# Minibinder design against a Methylosinus zinc finger CGNR domain-containing protein

The target is a zinc finger CGNR domain-containing protein from unclassified Methylosinus.

Target sequence: MGARGGDRWFEQATKVELKSAWETRAALRELFDKISAGEAISARRLEPIDRLLGSVAIRERLILRDGHVALAEEARIEKDVVATTVARDFAQFVCEAEPARMKRCANPACSMVFYDRGRNNIRRWCTMAICGNRDKVAQYRAHKAREK

Starting binder: MEDEEEDREKLNLFLKEYDRNSPKELGSFFNKLTSFPPNNDELMIEVLDYLKKSIKKAIERKRRRERERERR

A model of the two together, with the target as the first chain:
């Protein structure tokens, strides 16, 4: 990923990107769910993400790397930099991800997804500080309410 | 109003805790966008502002590593 021209995309008003952000979020969440469930994926499901990837310009550069000539690729993103960067990040992840390790947090109040890198693939929560403790507190309060 | 403020607190806690505890766990950008609590443009703007800063930092780190490789 590369930006140039003083990174002026950074200065653009964030409100301009709202529609793209909501659409990208929805597309990513749907695709994540389908892949993690082992469901068949249609090309139509990929299309919103693939469209963002198609907006990336790949340029070849001849550079020096440790004193040796090397051919490098430079990616340039002109519009929707946040959504496109997110789409690229997802694409790199999902092409190598094991679906059975792609999970949603077990806390029903949490929308977080994660990739379980544990040896036994038994992780349940995104983090204890966000969701494990909140689940314990909610269970404690519900139990107390029922005792009265 | 109270639901919106609670959602904002959840978002702030999520962003703070995620960066601190899980920097290498999943692609750093898409999870921030996909895990946002529902349906508030103002909170989405906050997520987007946070992502812009994160992306800028990642670009700067990549440029720094490339300059170090290009030293002789």
């Amino acid at each position: 990923m590369g930006a140039r021209g003083g990174d002026r995309w950074f200065e653009q008003a964030t409100k301009v990107e709202l529609k793209s952000a909501w659409e990208t979020r929805a597309a990513l969440r749907e695709l994540f769910d389908k892949i993690s469930a082992g469901e068949a994926i249609s090309a139509r499901r990929l299309e919103p993400i693939d469209r963002l990837l198609g907006s990336v310009a790949i340029r070849e550069r001849l550079i020096l790397r440790d004193g040796h000539v090397a051919l490098a690729e430079e990616a340039r993103i002109e519009k929707d930099v946040v959504a496109t960067t997110v789409a690229r990040d997802f694409a790199q992840f999902v092409c190598e991800a094991e679906p059975a390790r792609m999970k949603r947090c077990a806390n029903p109040a949490c929308s977080m997804v994660f990739y379980d890198r544990g040896r036994n693939n038994i992780r349940r929560w995104c983090t204890m500080a966000i969701c494990g403790n909140r689940d314990k507190v909610a269970q404690y309060r519900a139990h107390k309410a029922r005792e009265k | 109003m109270e639901d919106e403020e609670e959602d904002r607190e959840k978002l702030n806690l999520f962003l703070k805790e995620y960066d601190r505890n899980s920097p290498k766990e999943l692609g750093s950008f898409f999870n921030k966008l996909t895990s946002f609590p529902p349906n508030n443009d103002e909170l989405m703007i906050e997520v987007l502002d946070y992502l812009k800063k994160s992306i800028k930092k990642a670009i700067e780190r990549k440029r720094r590593r490339e300059r170090e490789r290009e030293r002789r």

All structures and outcomes described here are computed by a model, and none comes from an experiment.

## Helix 2 and the flanking helices

The first candidate, K10I/F30S, ranks about level with the starting binder, which remains the template (the best design so far). Binder F30 packs against target D89, F90 and F93. Serine loses F93 but touches V86 and adds a hydrogen bond to D89, while binder I10 picks up target R134. These gains may offset the missing ring.

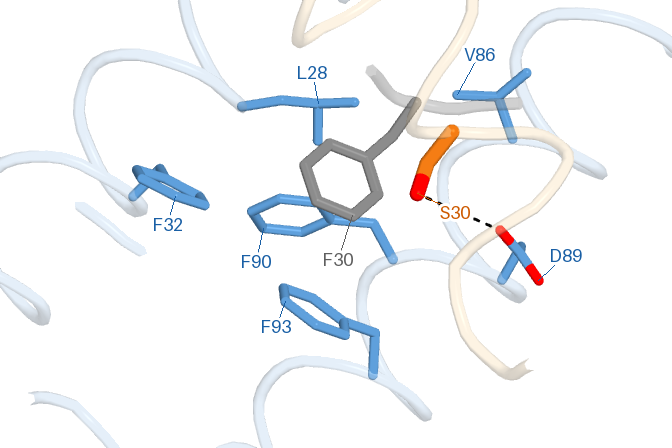
F30S among target V86, D89, F90 and F93, with the old side chain gray, the new one orange and target residues blue. Throughout, dashed lines are the polar contacts of just the one model drawn; the description keeps to bonds found in a majority of the models.

S35Y/I45V also leaves predicted affinity essentially unchanged. Binder Y35 keeps the backbone hydrogen bond to target S111, but loses serine's contact with M112 and finds no new packing despite its size. In helix 3, the shorter V45 retains target L18 and lets go of T14.

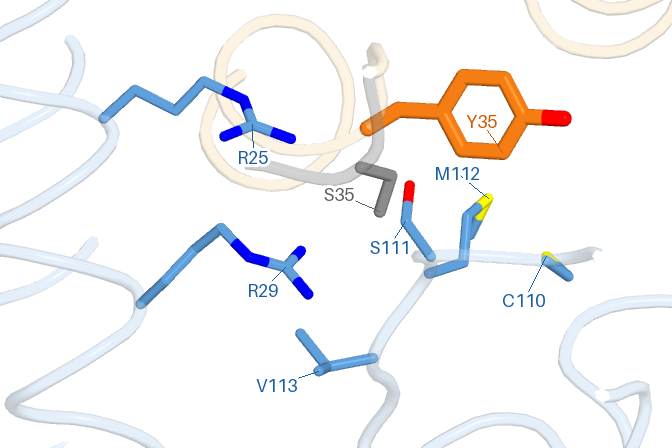
S35Y near target R29, S111, M112 and V113.

With E17D/R72K, the ranking hardly moves. Binder E17 only grazes target T127, and aspartate makes no lasting contact. Position 72 is free of the target with either side chain, so these charge-preserving substitutions have little to disturb.

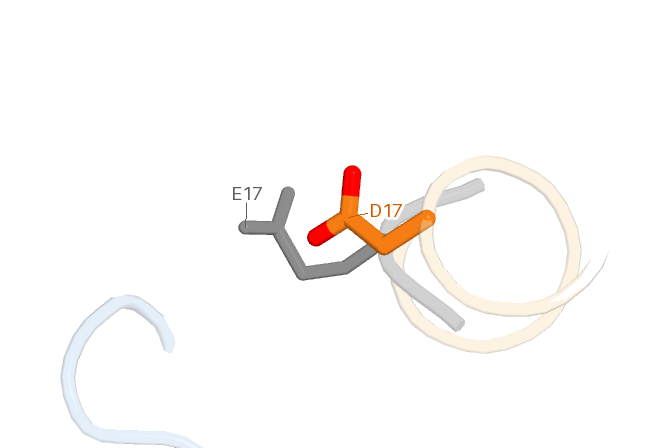
E17D, with the old binder overlaid on the new pose and no target residue near enough to draw.

F14L/L48R is predicted to bind far worse, and the model cannot place it reliably. In the template, binder F14 rests on target M112, and L48 in helix 3 lies against T14, E17, L18, A21 and V82. A long, charged arginine probably fits badly on this largely nonpolar patch, though losing the F14 ring may contribute.

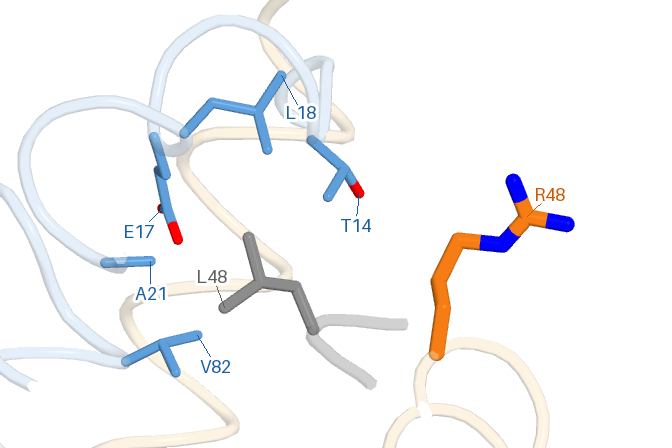
L48R overlaid on the earlier design's pose, beside target T14, E17, L18, A21 and V82.

T34A/S35F ranks better and becomes the template. Binder A34 does what threonine did, packing on target L28 and hydrogen bonding through its backbone to R25 and R29. F35 keeps the bond to target S111 and extends its packing from M112 to R29, F32, R104 and V113. Aromatic rings suit both nonpolar side chains and the flat ends of arginines, so this is a plausible source of the gain. The earlier tyrosine made no such packing, perhaps because of its hydroxyl, but its partner substitution also differed, and a role for A34 remains possible.

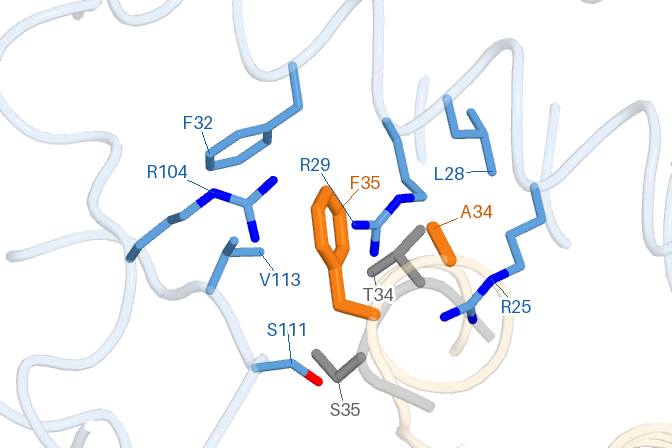
T34A/S35F beside target R25, L28, R29, F32, R104, S111 and V113.

## The loop leading into helix 2

Predicted binding stays about the same with S22P/F30L. Binder position 22 gives up only a marginal contact with target T127. L30 keeps target F90 and gains L28, but loses F32, F93 and D89, including the backbone hydrogen bond. Together with the serine result, this suggests that position 30 can do without a ring.

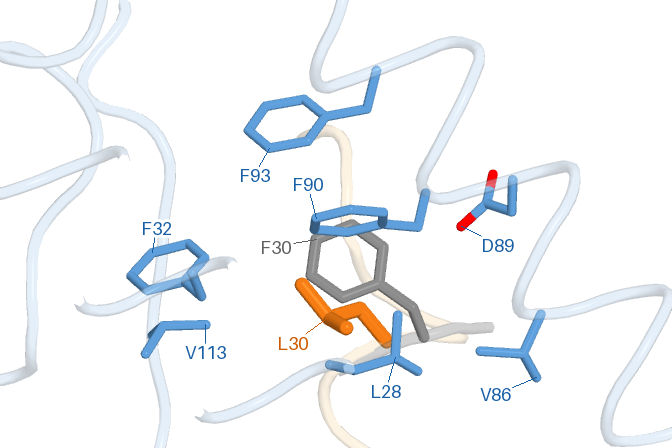
F30L among target L28, F32, D89, F90 and F93.

K24H/L26A is neither superior nor inferior by the score. Binder position 24 stays clear of the target. Alanine at 26 abandons leucine's packing on target F93, V113, F114 and Y115, and binder E25 and S28 lose backbone hydrogen bonds nearby. The contacts do not explain why this costs so little.

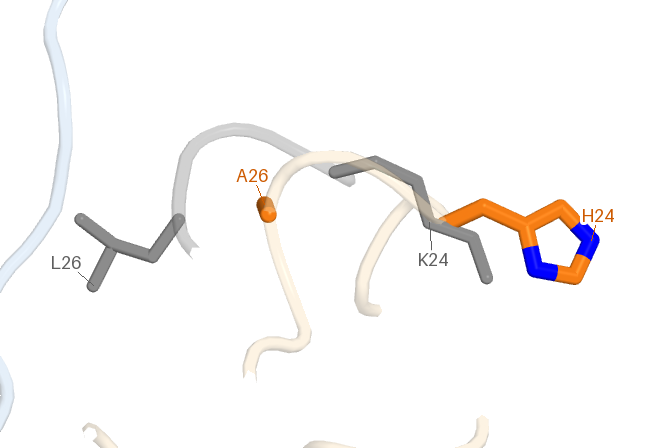
K24H/L26A, with the old binder overlaid on the new pose and no target residue within drawing range.

## The helix 2 and helix 3 contact surfaces

Predicted affinity decreases with L33Q/R63E. Binder L33 packs on target T24 and V86, with a backbone hydrogen bond to R25. Glutamine keeps none of this, and the binder shifts, bringing its D3 and E6 into salt bridges with target R134. Since binder R63 only brushes target E74, the polar replacement of L33 is the likelier cause.

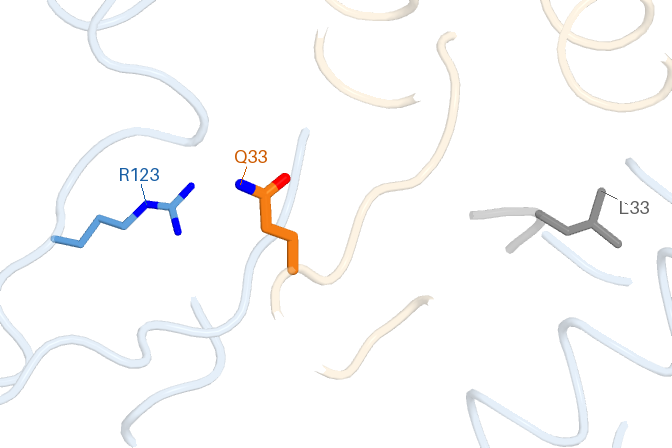
L33Q, with the old binder overlaid on the new pose and target R123 drawn.

I45T/K52I ranks worse than the template. Binder T45 touches target T14 in place of the nonpolar L18. I52 keeps target V82 and adds F10, but cannot form lysine's salt bridge with E17. Either the lost charge pair or the lost hydrophobic contact could be responsible.

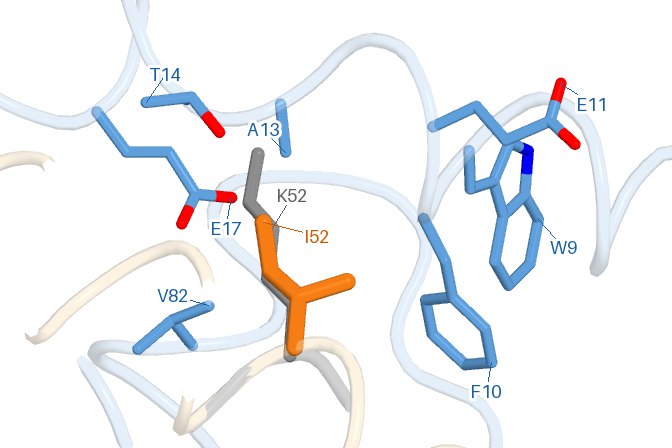
K52I near target F10, E17 and V82.

F36V/K52R makes no appreciable difference to predicted binding. Binder R52 preserves both the salt bridge to target E17 and the packing on V82, consistent with a preference for a long, positive side chain. Binder V36 keeps the backbone hydrogen bond to target R25 and trades M112 for W22. Neither substitution is kept at this stage.

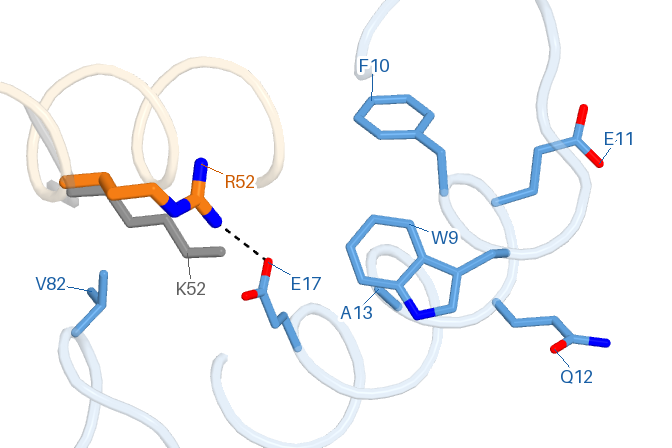
K52R near target W9, F10, E17 and V82.

## Helix 1 and the loop after helix 2

Predicted affinity increases with K10L/P38L, which becomes the new template. Neither original residue has a stable contact with the target. Now binder L10 packs on target V137, and L38 lies against W22 and R25. Helix 1 also gains packing from binder E6 to target Y140 and a salt bridge from binder D7 to target R141. Both leucines seem to cover previously unused surface, and their contributions cannot be separated.

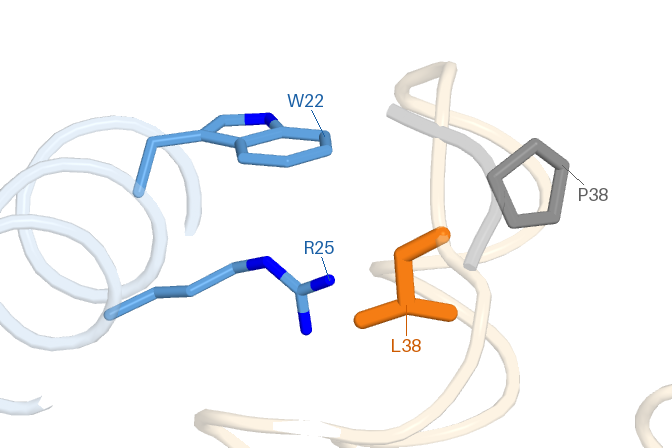
P38L beside target W22 and R25.

On this template, F36V/R72K is predicted to bind better, and both substitutions are carried forward. Binder V36 matches phenylalanine's backbone bond to target R25 and its packing on M112, while K72 makes no lasting contact. Elsewhere, binder F14, Y18 and N31 gain packing on target M112, I130 and V113, respectively, although the new E6 and D7 contacts disappear. Each substitution appeared earlier in a pair that ranked level with its template, so the benefit may depend on context. The local contacts do not account for it.

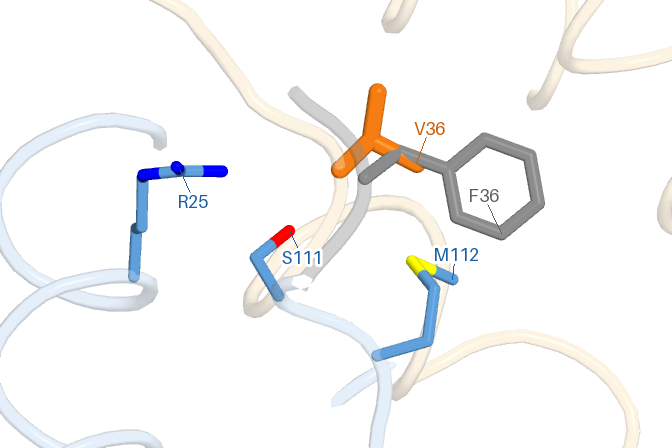
F36V beside target R25, S111 and M112.

## The loop around binder E25 and L26

Predicted binding is weaker for L26P/F29Y. Binder P26 touches target Q92 and F93, giving up V113, F114 and Y115, and neighboring E25 loses its salt bridge to target R123. Binder Y29 keeps phenylalanine's contacts with target T85 and D89 and adds V86. Alanine was tolerated at 26, so lost packing alone is an unconvincing explanation. Proline may distort the loop, or the tyrosine hydroxyl may be unfavorable.

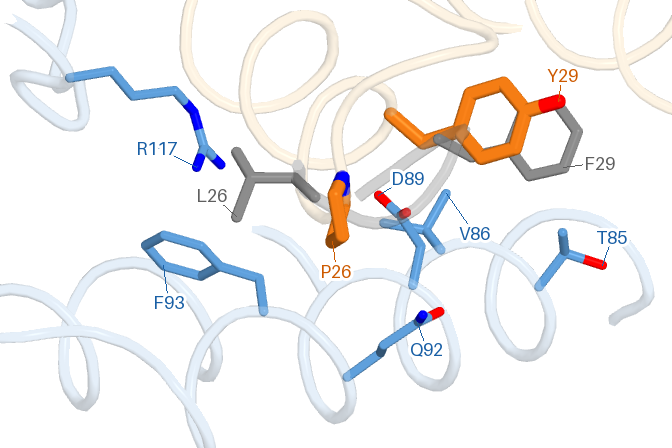
L26P/F29Y, with the old binder overlaid on the new pose, near target T85, V86, D89, Q92 and F93.

E25K/D49N ranks far worse. Binder E25 packs on target Y115 and R117, forms a backbone hydrogen bond to R117 and pairs with R123. Lysine makes only glancing contacts, and the binder moves. In helix 3, N49 exchanges aspartate's hydrogen bond to target T14 for bonds to Q12 and the A13 backbone. A positive charge facing the arginines is a plausible problem, but the change at 49 may share the blame.

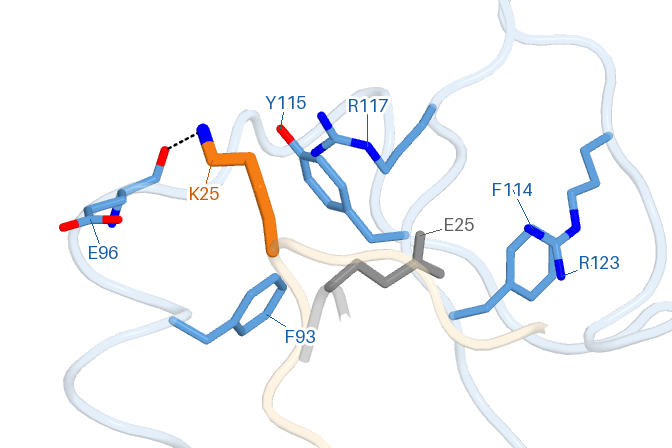
E25K near target F93, E96, Y115, R117 and R123.

## The N-terminus and the helix 1 and 2 leucines

M1Q/E2L is markedly inferior by the score. Neither binder position holds a contact with the target before or after. Farther away, binder L26 loses target Y115, and binder F30 moves from target D89 and F93 toward L28 and V113. A similar F30 rearrangement accompanied S35Y/I45V without penalty, so the contacts leave this drop unexplained.

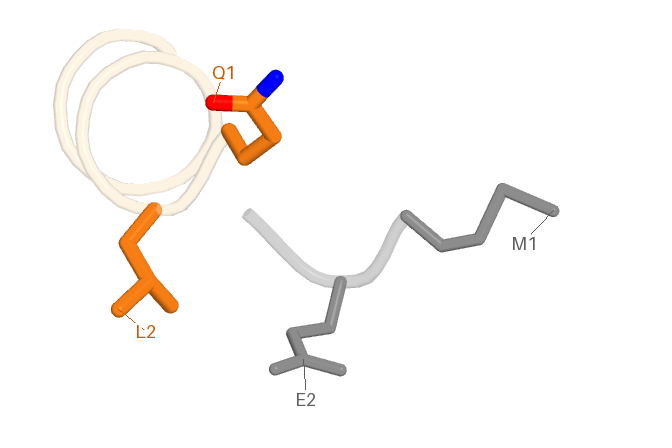
M1Q/E2L, with the old binder overlaid on the new pose and no target residue close enough to show.

L10F/L33K is predicted to bind much worse and yields no dependable model of the complex. In the template, binder L10 packs on target K136 and Y140, and L33 on T24 and V86. Lysine would put a charge on that second patch, close to target R25. This agrees with the decline seen with glutamine at 33, though the bulkier F10 could also interfere.

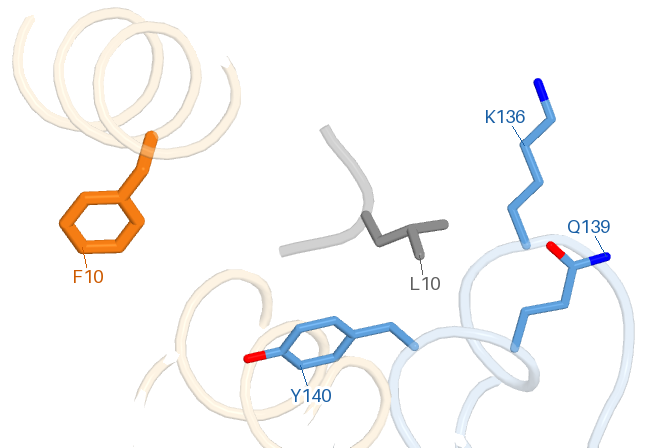
L10F overlaid on the earlier design's pose, beside target K136, Q139 and Y140.

## What the target favors

The best design carries K10L, T34A, S35F, F36V, P38L and R72K. It ranks far better than the starting binder, and its interface is modelled with confidence.

Final binder: MEDEEEDRELLNLFLKEYDRNSPKELGSFFNKLAFVPLNNDELMIEVLDYLKKSIKKAIERKRRRERERERK

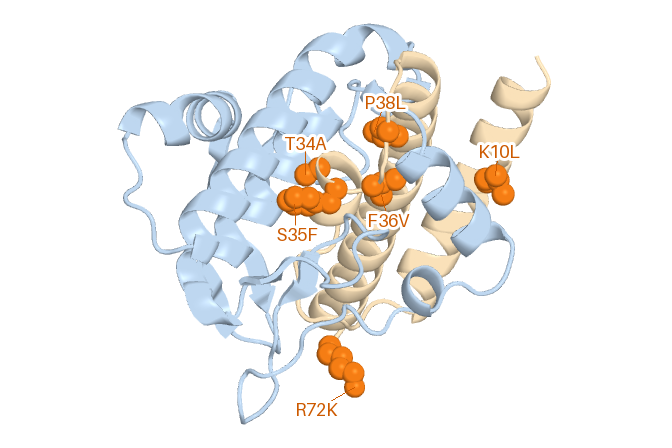
The whole final complex, with the target pale blue, the binder pale orange and side chains that differ from the start as orange spheres.

The predictions favor hydrophobic packing across all three binder helices, although the paired substitutions make each position's role an inference. Helix 2 wants leucine at 33 against target T24 and V86, and phenylalanine at 35 among target R29, F32, R104, M112 and V113. Alanine at 34 and valine at 36 suffice where the backbone hydrogen bonds to target R25. Binder L38 covers target W22, and I45 and L48 in helix 3 cover target L18. In helix 1, L10 packs on target K136 and Y140, and F14 on target M112 and V137.

Around this packing, the predictions favor an acid at binder position 25 facing target R123 and aspartate at 49 bonded to target T14. Position 52 suits lysine or arginine, long enough to lie on target V82 and reach nearby polar groups. The binder backbone at 28 to 30 hydrogen bonds to target D89, while the side chain at 30 tolerates variation.

The predictions argue against polar or charged residues at binder position 33, arginine at 48, lysine at 25 and removing the charge at 52, and suggest caution with proline at 26. Even positions away from the target, such as the binder's N-terminus, cannot be assumed free to change.